# Designing a minibinder for an Azospirillum DUF4142 protein

The starting design is a 64-residue minibinder that lies against the helices of a DUF4142 domain-containing protein from Azospirillum.

Target sequence: MEQQMTTGIAGSSAGVAGSEMSGSGMAAQDRNARMAPVASAADFVNRAAQSDLFEIASSRMAVDRSTSEPVRQFARHMIMDHTTTSELVKTQARASGLEPPAQPDLDQQQKLTQLQGLRGAAFDRTYVNQQVMAHREAVDLYQTVASSTDPDLQPYRSLAQQTLPKLQQHLSDIQAIAASAPMASAR

Starting binder: GIIDELKEIRDSGDPEKFAETLREYLAEFQNSGSDDYSPDELDEIIDFLIEGLEYADENRPRSQ

Predicted structure:
């Protein structure tokens, strides 16, 4: 039973030509777009802002729900650092006449819904896995902009150069948590 | 400190000054990072940031 149309997903995707794709198909398109080369400043702004929205929302759940102190502490860092980055990205985007998105993409929304349905160790495992993948994507995105010579991306180069080391540290931290199995499991 | 300052601005009813001051704090925070804070300090800061950003968003001028 597909209920995606009843979720009230806020987003311009409701205005796309036709409604022939299911919510799962549209989420796969968003996932693929996040792995594509950065096409423009607007593309970077959209992907960066949505990454921060996802990180903040998922990490707020983890602070509230995780029974693993390493996971909770990682999540606290995610809220602080990604809130900071989000405000910097939004400030630069608006100075350039761009309006950043206010909601995560469909794939990210599905990941948030997945977390909302989980408890205990299953929550922790899913959160950690989502964080590893999200941070690999964010590192790739910011690496591209930090080293770009594209004039369209120039206004974001310094921000990306400052943010990239933090994202690399986040990835390293969550990979260490993932390697410290079992999470919240009895022995 | 900065939390007390932001509370005073919020209590004075100036949401645009609040949002501006918060953004300045976050820009400076970008250089230091969250690693300098204990878990208890981060919990307090996080609660305030979330409430403060919601306050700023709810009171953003709409005639722009």

The binder's second helix presents L26, F29 and Q30, a loop supplies S34, and the third helix follows with L42 through I50. Its F29, S34, I45, I46 and L49 surround target M80, while its D43 forms a salt bridge with target R76. All structures and changes in binding here are computed, not measured.

Every replacement is in the binder, and each mutant is built on and compared with the running best.

## 1. S34K

What does lysine do in the loop? S34K is predicted to bind more weakly. The serine hydrogen-bonds to target H77 and D81 and rests against M80. The mutant cannot be placed reliably, but a long lysine probably fits poorly where a small hydroxyl serves.

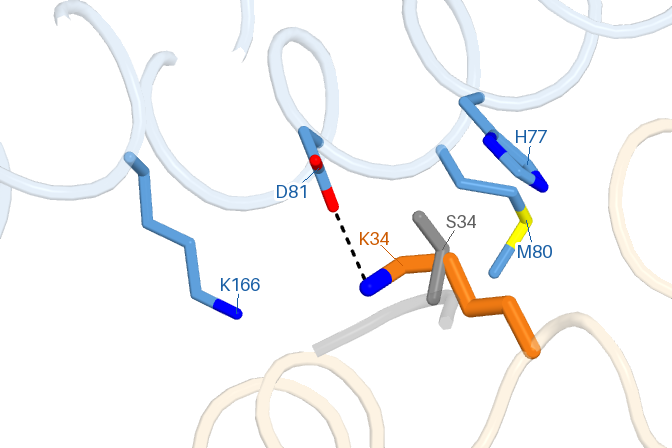
S34K near target H77, M80, D81 and K166, with the old side chain gray, the new one orange and target residues blue. These views use one predicted model apiece and draw its polar contacts as dashes; the text follows the consensus of the predictions, so the two can differ.

## 2. L26Q/R60W

How do glutamine in the second helix and tryptophan near the tail fare? L26Q/R60W is predicted to be neutral. Leucine touches target T83, T84 and E87, whereas glutamine keeps only E87. Tryptophan removes a positive charge near target R94 but finds no lasting partner. Losses and gains may cancel.

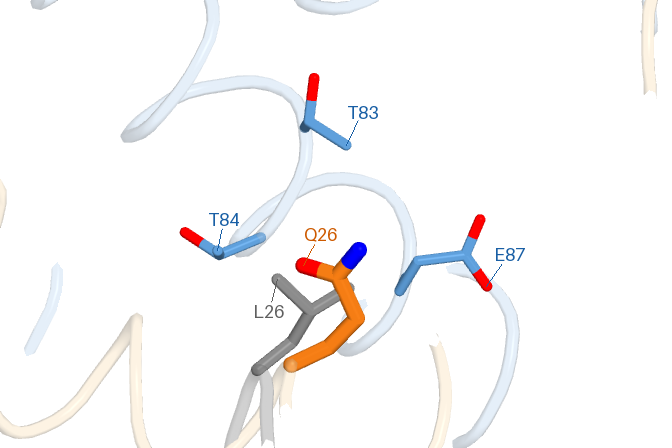
L26Q beside target T83, T84 and E87.

## 3. R60Y

What about tyrosine near the binder's tail? R60Y ranks about the same. It too removes the charge near target R94, but its pose is uncertain, so this only tentatively suggests that the repulsion matters little.

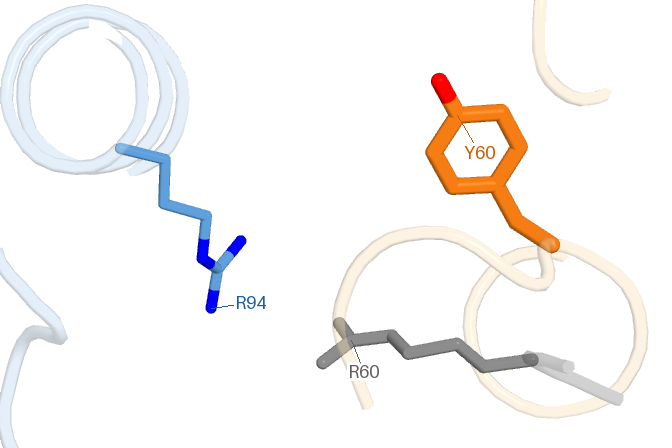
R60Y with target R94.

## 4. A27D/G33I

What happens when two small residues grow? With A27D/G33I, predicted affinity is lower. Binder A27, in the second helix, has no stable target contact, and loop residue G33 only grazes target D81 and K166. No dependable pose emerges. The loop may need glycine's flexibility, but either replacement could be responsible.

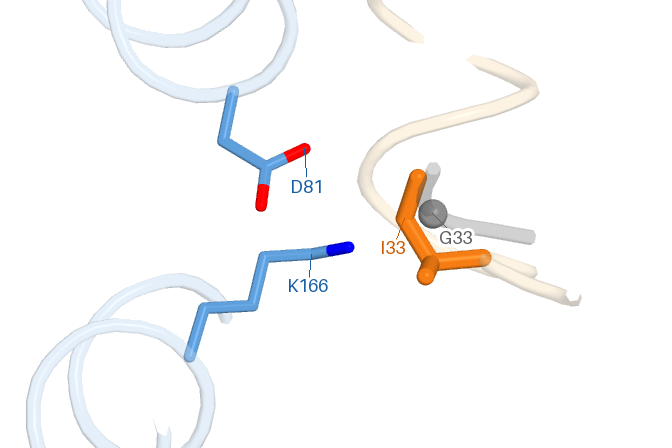
G33I, laid onto the earlier design's pose, near target D81 and K166.

## 5. Q30K

How does lysine fare in the second helix? Q30K is expected to be a weaker binder. The glutamine lies against target L88 and K166, with a backbone hydrogen bond to the latter. The mutant's placement is unresolved, though a positive charge beside target K166 is plausibly unwelcome.

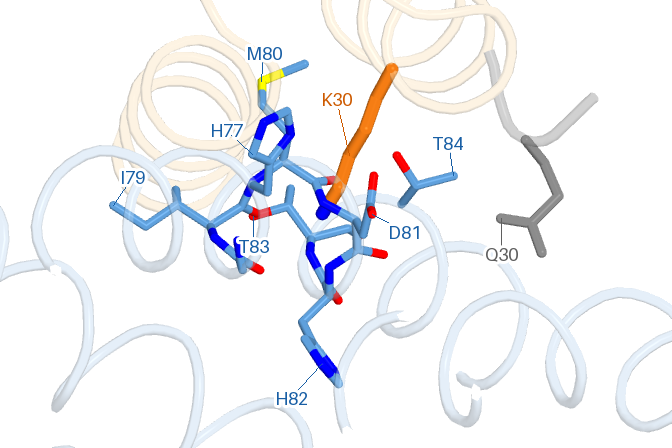
Q30K, laid onto the earlier design's pose, with target residues H77 through T84.

## 6. I46V/L53V

What comes of shortening two side chains in the third helix? I46V/L53V is predicted to bind much more tightly and becomes the running best. V46 keeps target R76 and I79 but releases M80, which binder Y37 and L42 now reach. V53 settles against target E87, which leucine only brushed. The smaller pair may let the helix seat better, although this mutant cannot divide the credit.

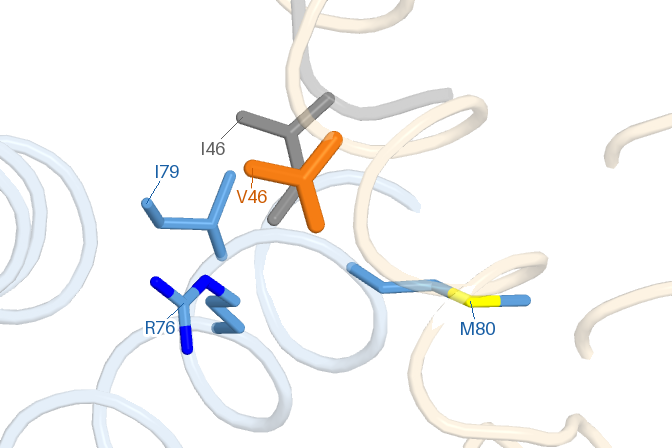
I46V among target R76, I79 and M80.

## 7. D35E/I45V

What if the loop's aspartate lengthens while an isoleucine in the third helix shortens? D35E/I45V ranks far lower. Aspartate skims target H77 and Q169, while glutamate brings its negative charge near target D173. V45 nearly loses isoleucine's hold on target M80. Repulsion, looser packing or both could explain the drop.

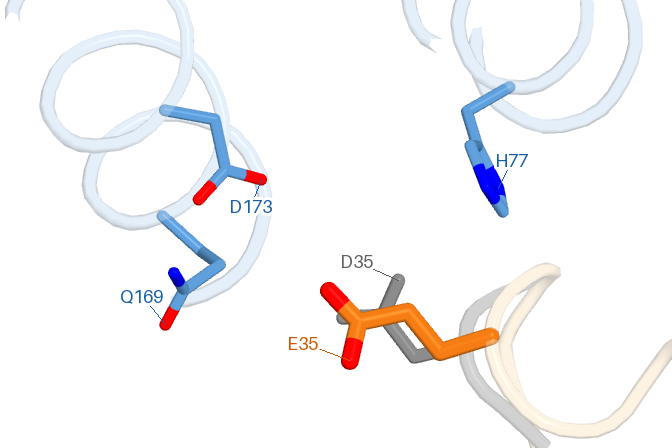
D35E near target H77, Q169 and D173.

## 8. Q30K

How does lysine at position 30 behave in the current background? Predicted affinity for Q30K is much lower. Glutamine here hydrogen-bonds to target T163 and, through a backbone bond, to K166. Lysine retains contact with target L88 but loses both bonds, suggesting that length cannot substitute for the amide.

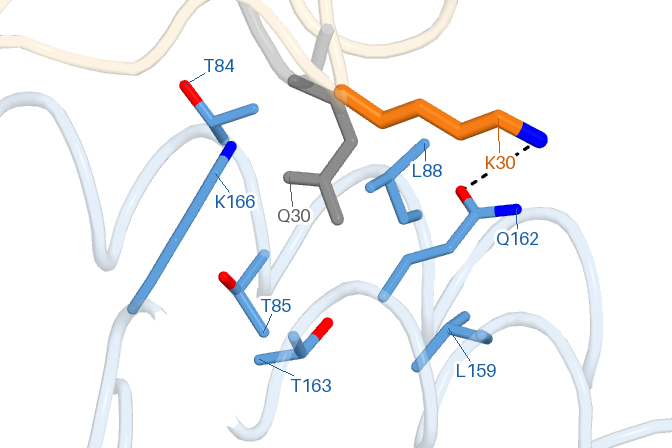
Q30K amid target T85, L88, T163, K166 and their neighbors.

## 9. L49Y

What does an aromatic ring do midway along the third helix? L49Y is predicted to be strongly deleterious. Leucine nestles against target M80 and T83. The mutant yields no trustworthy pose, and tyrosine may be too bulky or polar for that space.

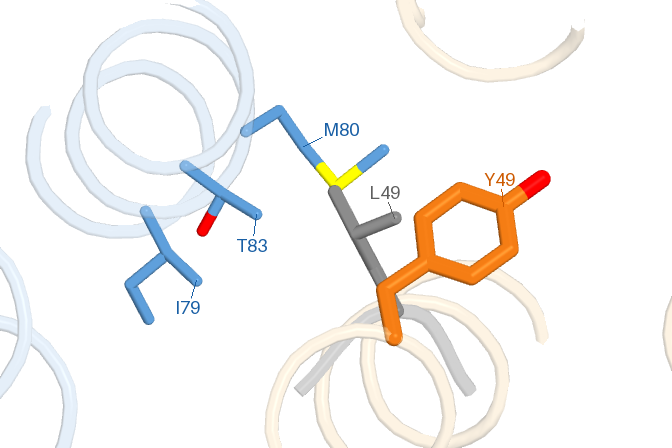
L49Y beside target I79, M80 and T83.

## 10. S34K

How does the running best respond to lysine in the loop? S34K is expected to be a far weaker binder. Serine's hydrogen bonds to target H77 and D81 disappear, as does its contact with M80. Lysine forms no stable replacement, even with acidic D81, so fit seems to matter more than complementary charge.

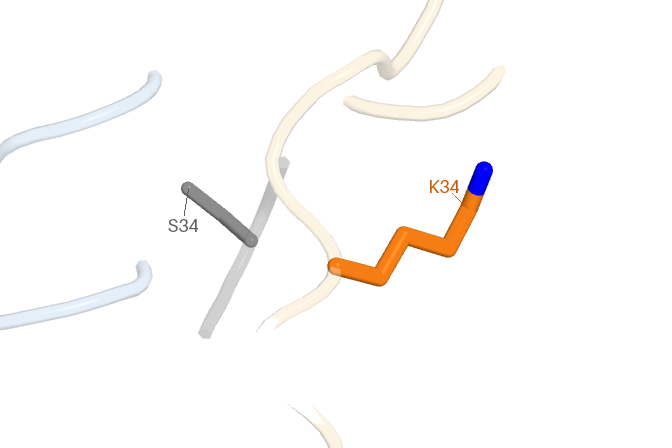
S34K, with the old binder laid onto the new pose and no target residue close enough to draw.

## 11. F29W

What follows from enlarging a ring in the second helix? F29W is predicted to bind much more weakly. Phenylalanine spans target M80 and T84, but tryptophan keeps only M80. Binder S34 also loses its backbone hydrogen bond to target D81, so the larger ring may disturb the neighboring loop.

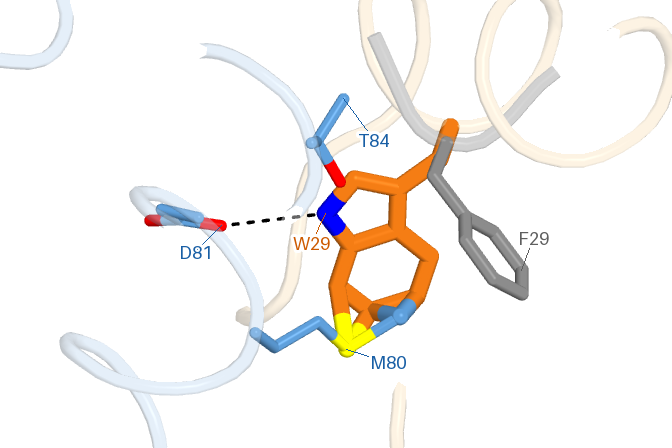
F29W near target M80, D81 and T84.

## 12. V46I

What if position 46 returns to isoleucine while V53 stays? V46I ranks lower, indicating that V46 contributes to the earlier predicted gain. Both side chains touch target R76 and I79, and binder D57 even gains a salt bridge with target R94, so the contacts do not explain the preference.

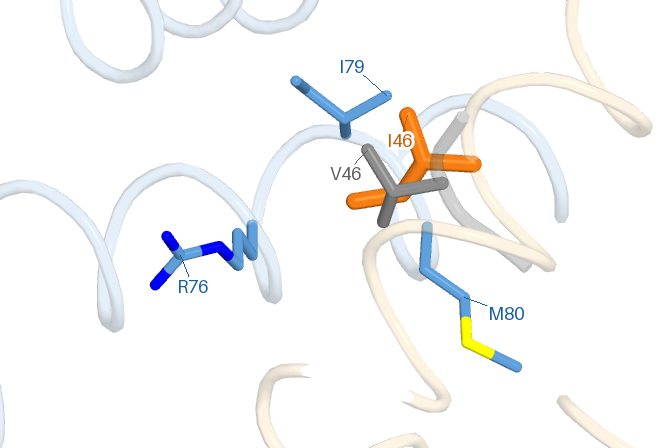
V46I among target R76, I79 and M80.

## 13. S34D

How does aspartate compare with the loop's serine? S34D ranks much lower, and its binding position is uncertain. It puts a negative charge where serine bonds to target H77 and D81, probably repelling D81. Both charges tried here do poorly, which points to a need for a small, neutral side chain.

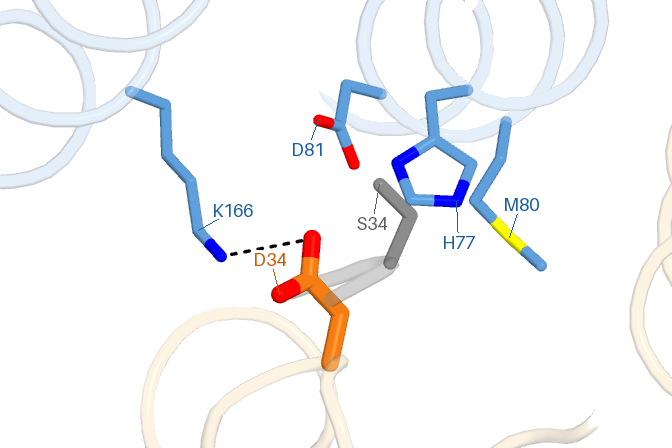
S34D near target H77, M80, D81 and K166.

## 14. E54A

What does trimming a glutamate in the third helix do? E54A is predicted to be beneficial and becomes the running best. Glutamate's salt bridge with target R60 vanishes, and alanine makes no lasting target contact. Elsewhere, binder Q30 gains a hydrogen bond to target T85. That bond, or alanine's tendency to form helices, may outweigh the lost bridge.

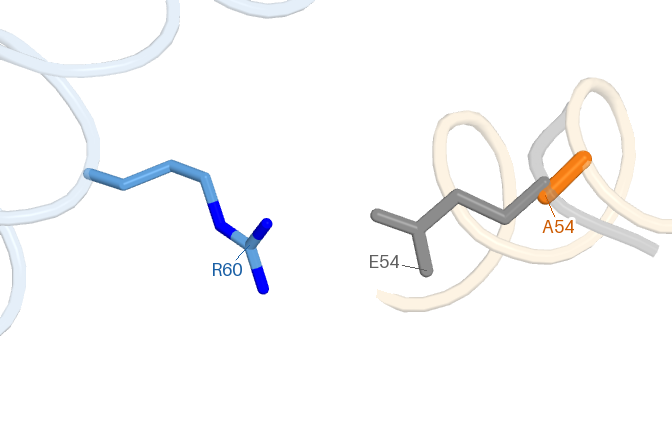
E54A with target R60.

## 15. V53F

What about phenylalanine late in the third helix? For V53F, predicted affinity is lower. The ring keeps valine's contact with target E87 and adds T83, while binder L49 gains target M80. These additions do not account for the decline, though the extra bulk may strain the fit.

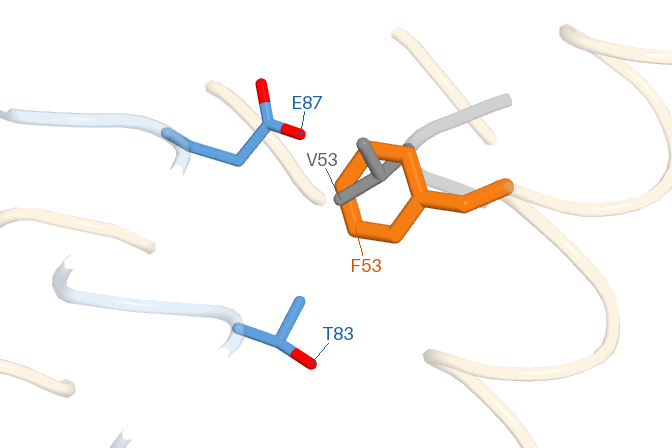
V53F beside target T83 and E87.

## 16. Q30K/P39N

How does lysine at 30 combine with asparagine at the start of the third helix? Q30K/P39N is expected to be a much weaker binder, with no reliable pose. Q30 bonds to target T85, T163 and K166, whereas P39 only grazes target Q73. Given its earlier results, Q30K could suffice to explain this, but P39N may contribute.

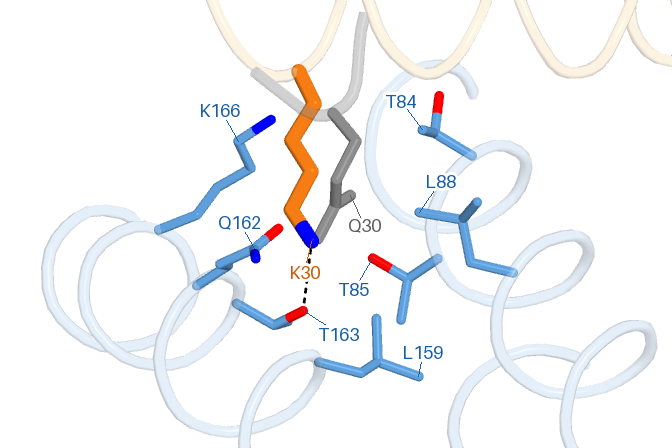
Q30K amid target T85, L88, T163, K166 and their neighbors.

## 17. P39N/V53F

What happens when that asparagine accompanies phenylalanine at 53? P39N/V53F ranks far lower. N39 hydrogen-bonds to target Q73, but F53 leaves target E87 for I56, R60 and T83. Binder F29 loses target T84, and binder Q30 loses its bond to T85. The drop exceeds that of V53F alone, suggesting that removing the rigid proline adds a cost in this combination.

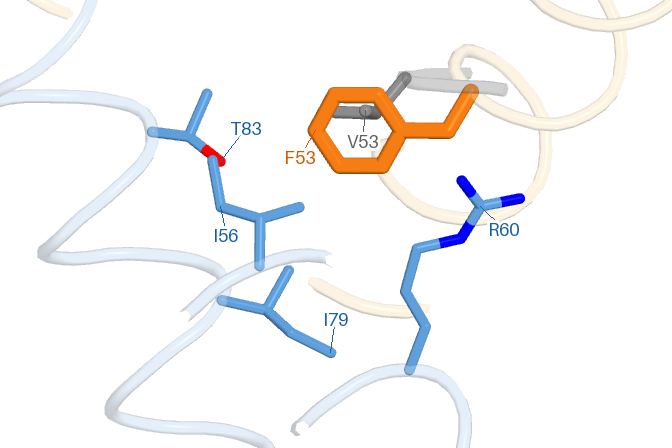
V53F, with the old binder laid onto the new pose, near target I56, R60, I79 and T83.

## 18. V46L/R60Y

How do leucine at 46 and tyrosine at 60 fare together? V46L/R60Y is predicted to bind far more weakly and cannot be positioned with confidence. In the running best, V46 meets target R76 and I79, and binder R60 leans on target R94 despite their like charges. R60Y appeared neutral earlier, so leucine's shape is the likelier cause, though that comparison was uncertain and used another background.

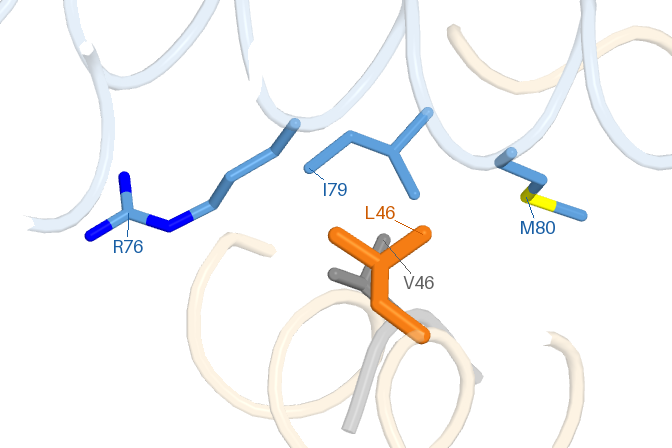
V46L among target R76, I79 and M80.

## What this target wants

The best design carries I46V/L53V/E54A. It has a confidently modelled interface and is predicted to bind much more tightly than the starting design.

Final binder: GIIDELKEIRDSGDPEKFAETLREYLAEFQNSGSDDYSPDELDEIVDFLIEGVAYADENRPRSQ

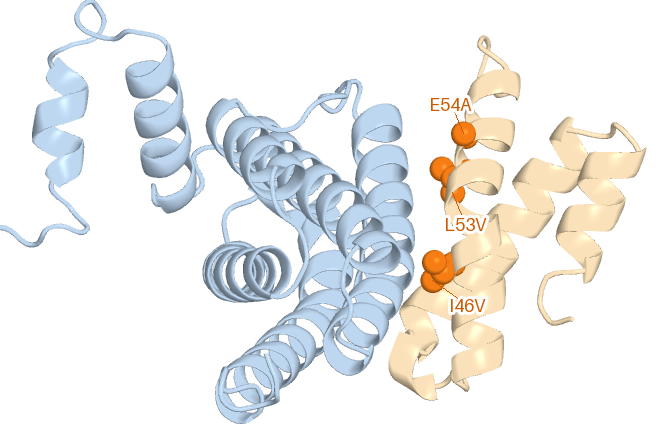
The final complex, with the target pale blue, the binder pale orange and side chains that differ from the start as orange spheres.

The predictions favor a fitted hydrophobic cover over target M80, supplied by binder F29, Y37, L42 and I45, with L49 against target T83. They prefer compact valines at 46, facing target R76 and I79, and at 53, facing target E87.

Neutral polar residues appear to anchor this patch: binder Q30 bonds to target T85, T163 and K166, and binder S34 to target H77 and D81. Binder D43 keeps its salt bridge with target R76, while position 54 ranks higher as alanine, without a bridge.

The predictions argue against lysine at 30, either charge at 34, and larger side chains at 29, 46, 49 and 53. Here, close fit and well-placed hydrogen bonds seem to count for more than added bulk or charge.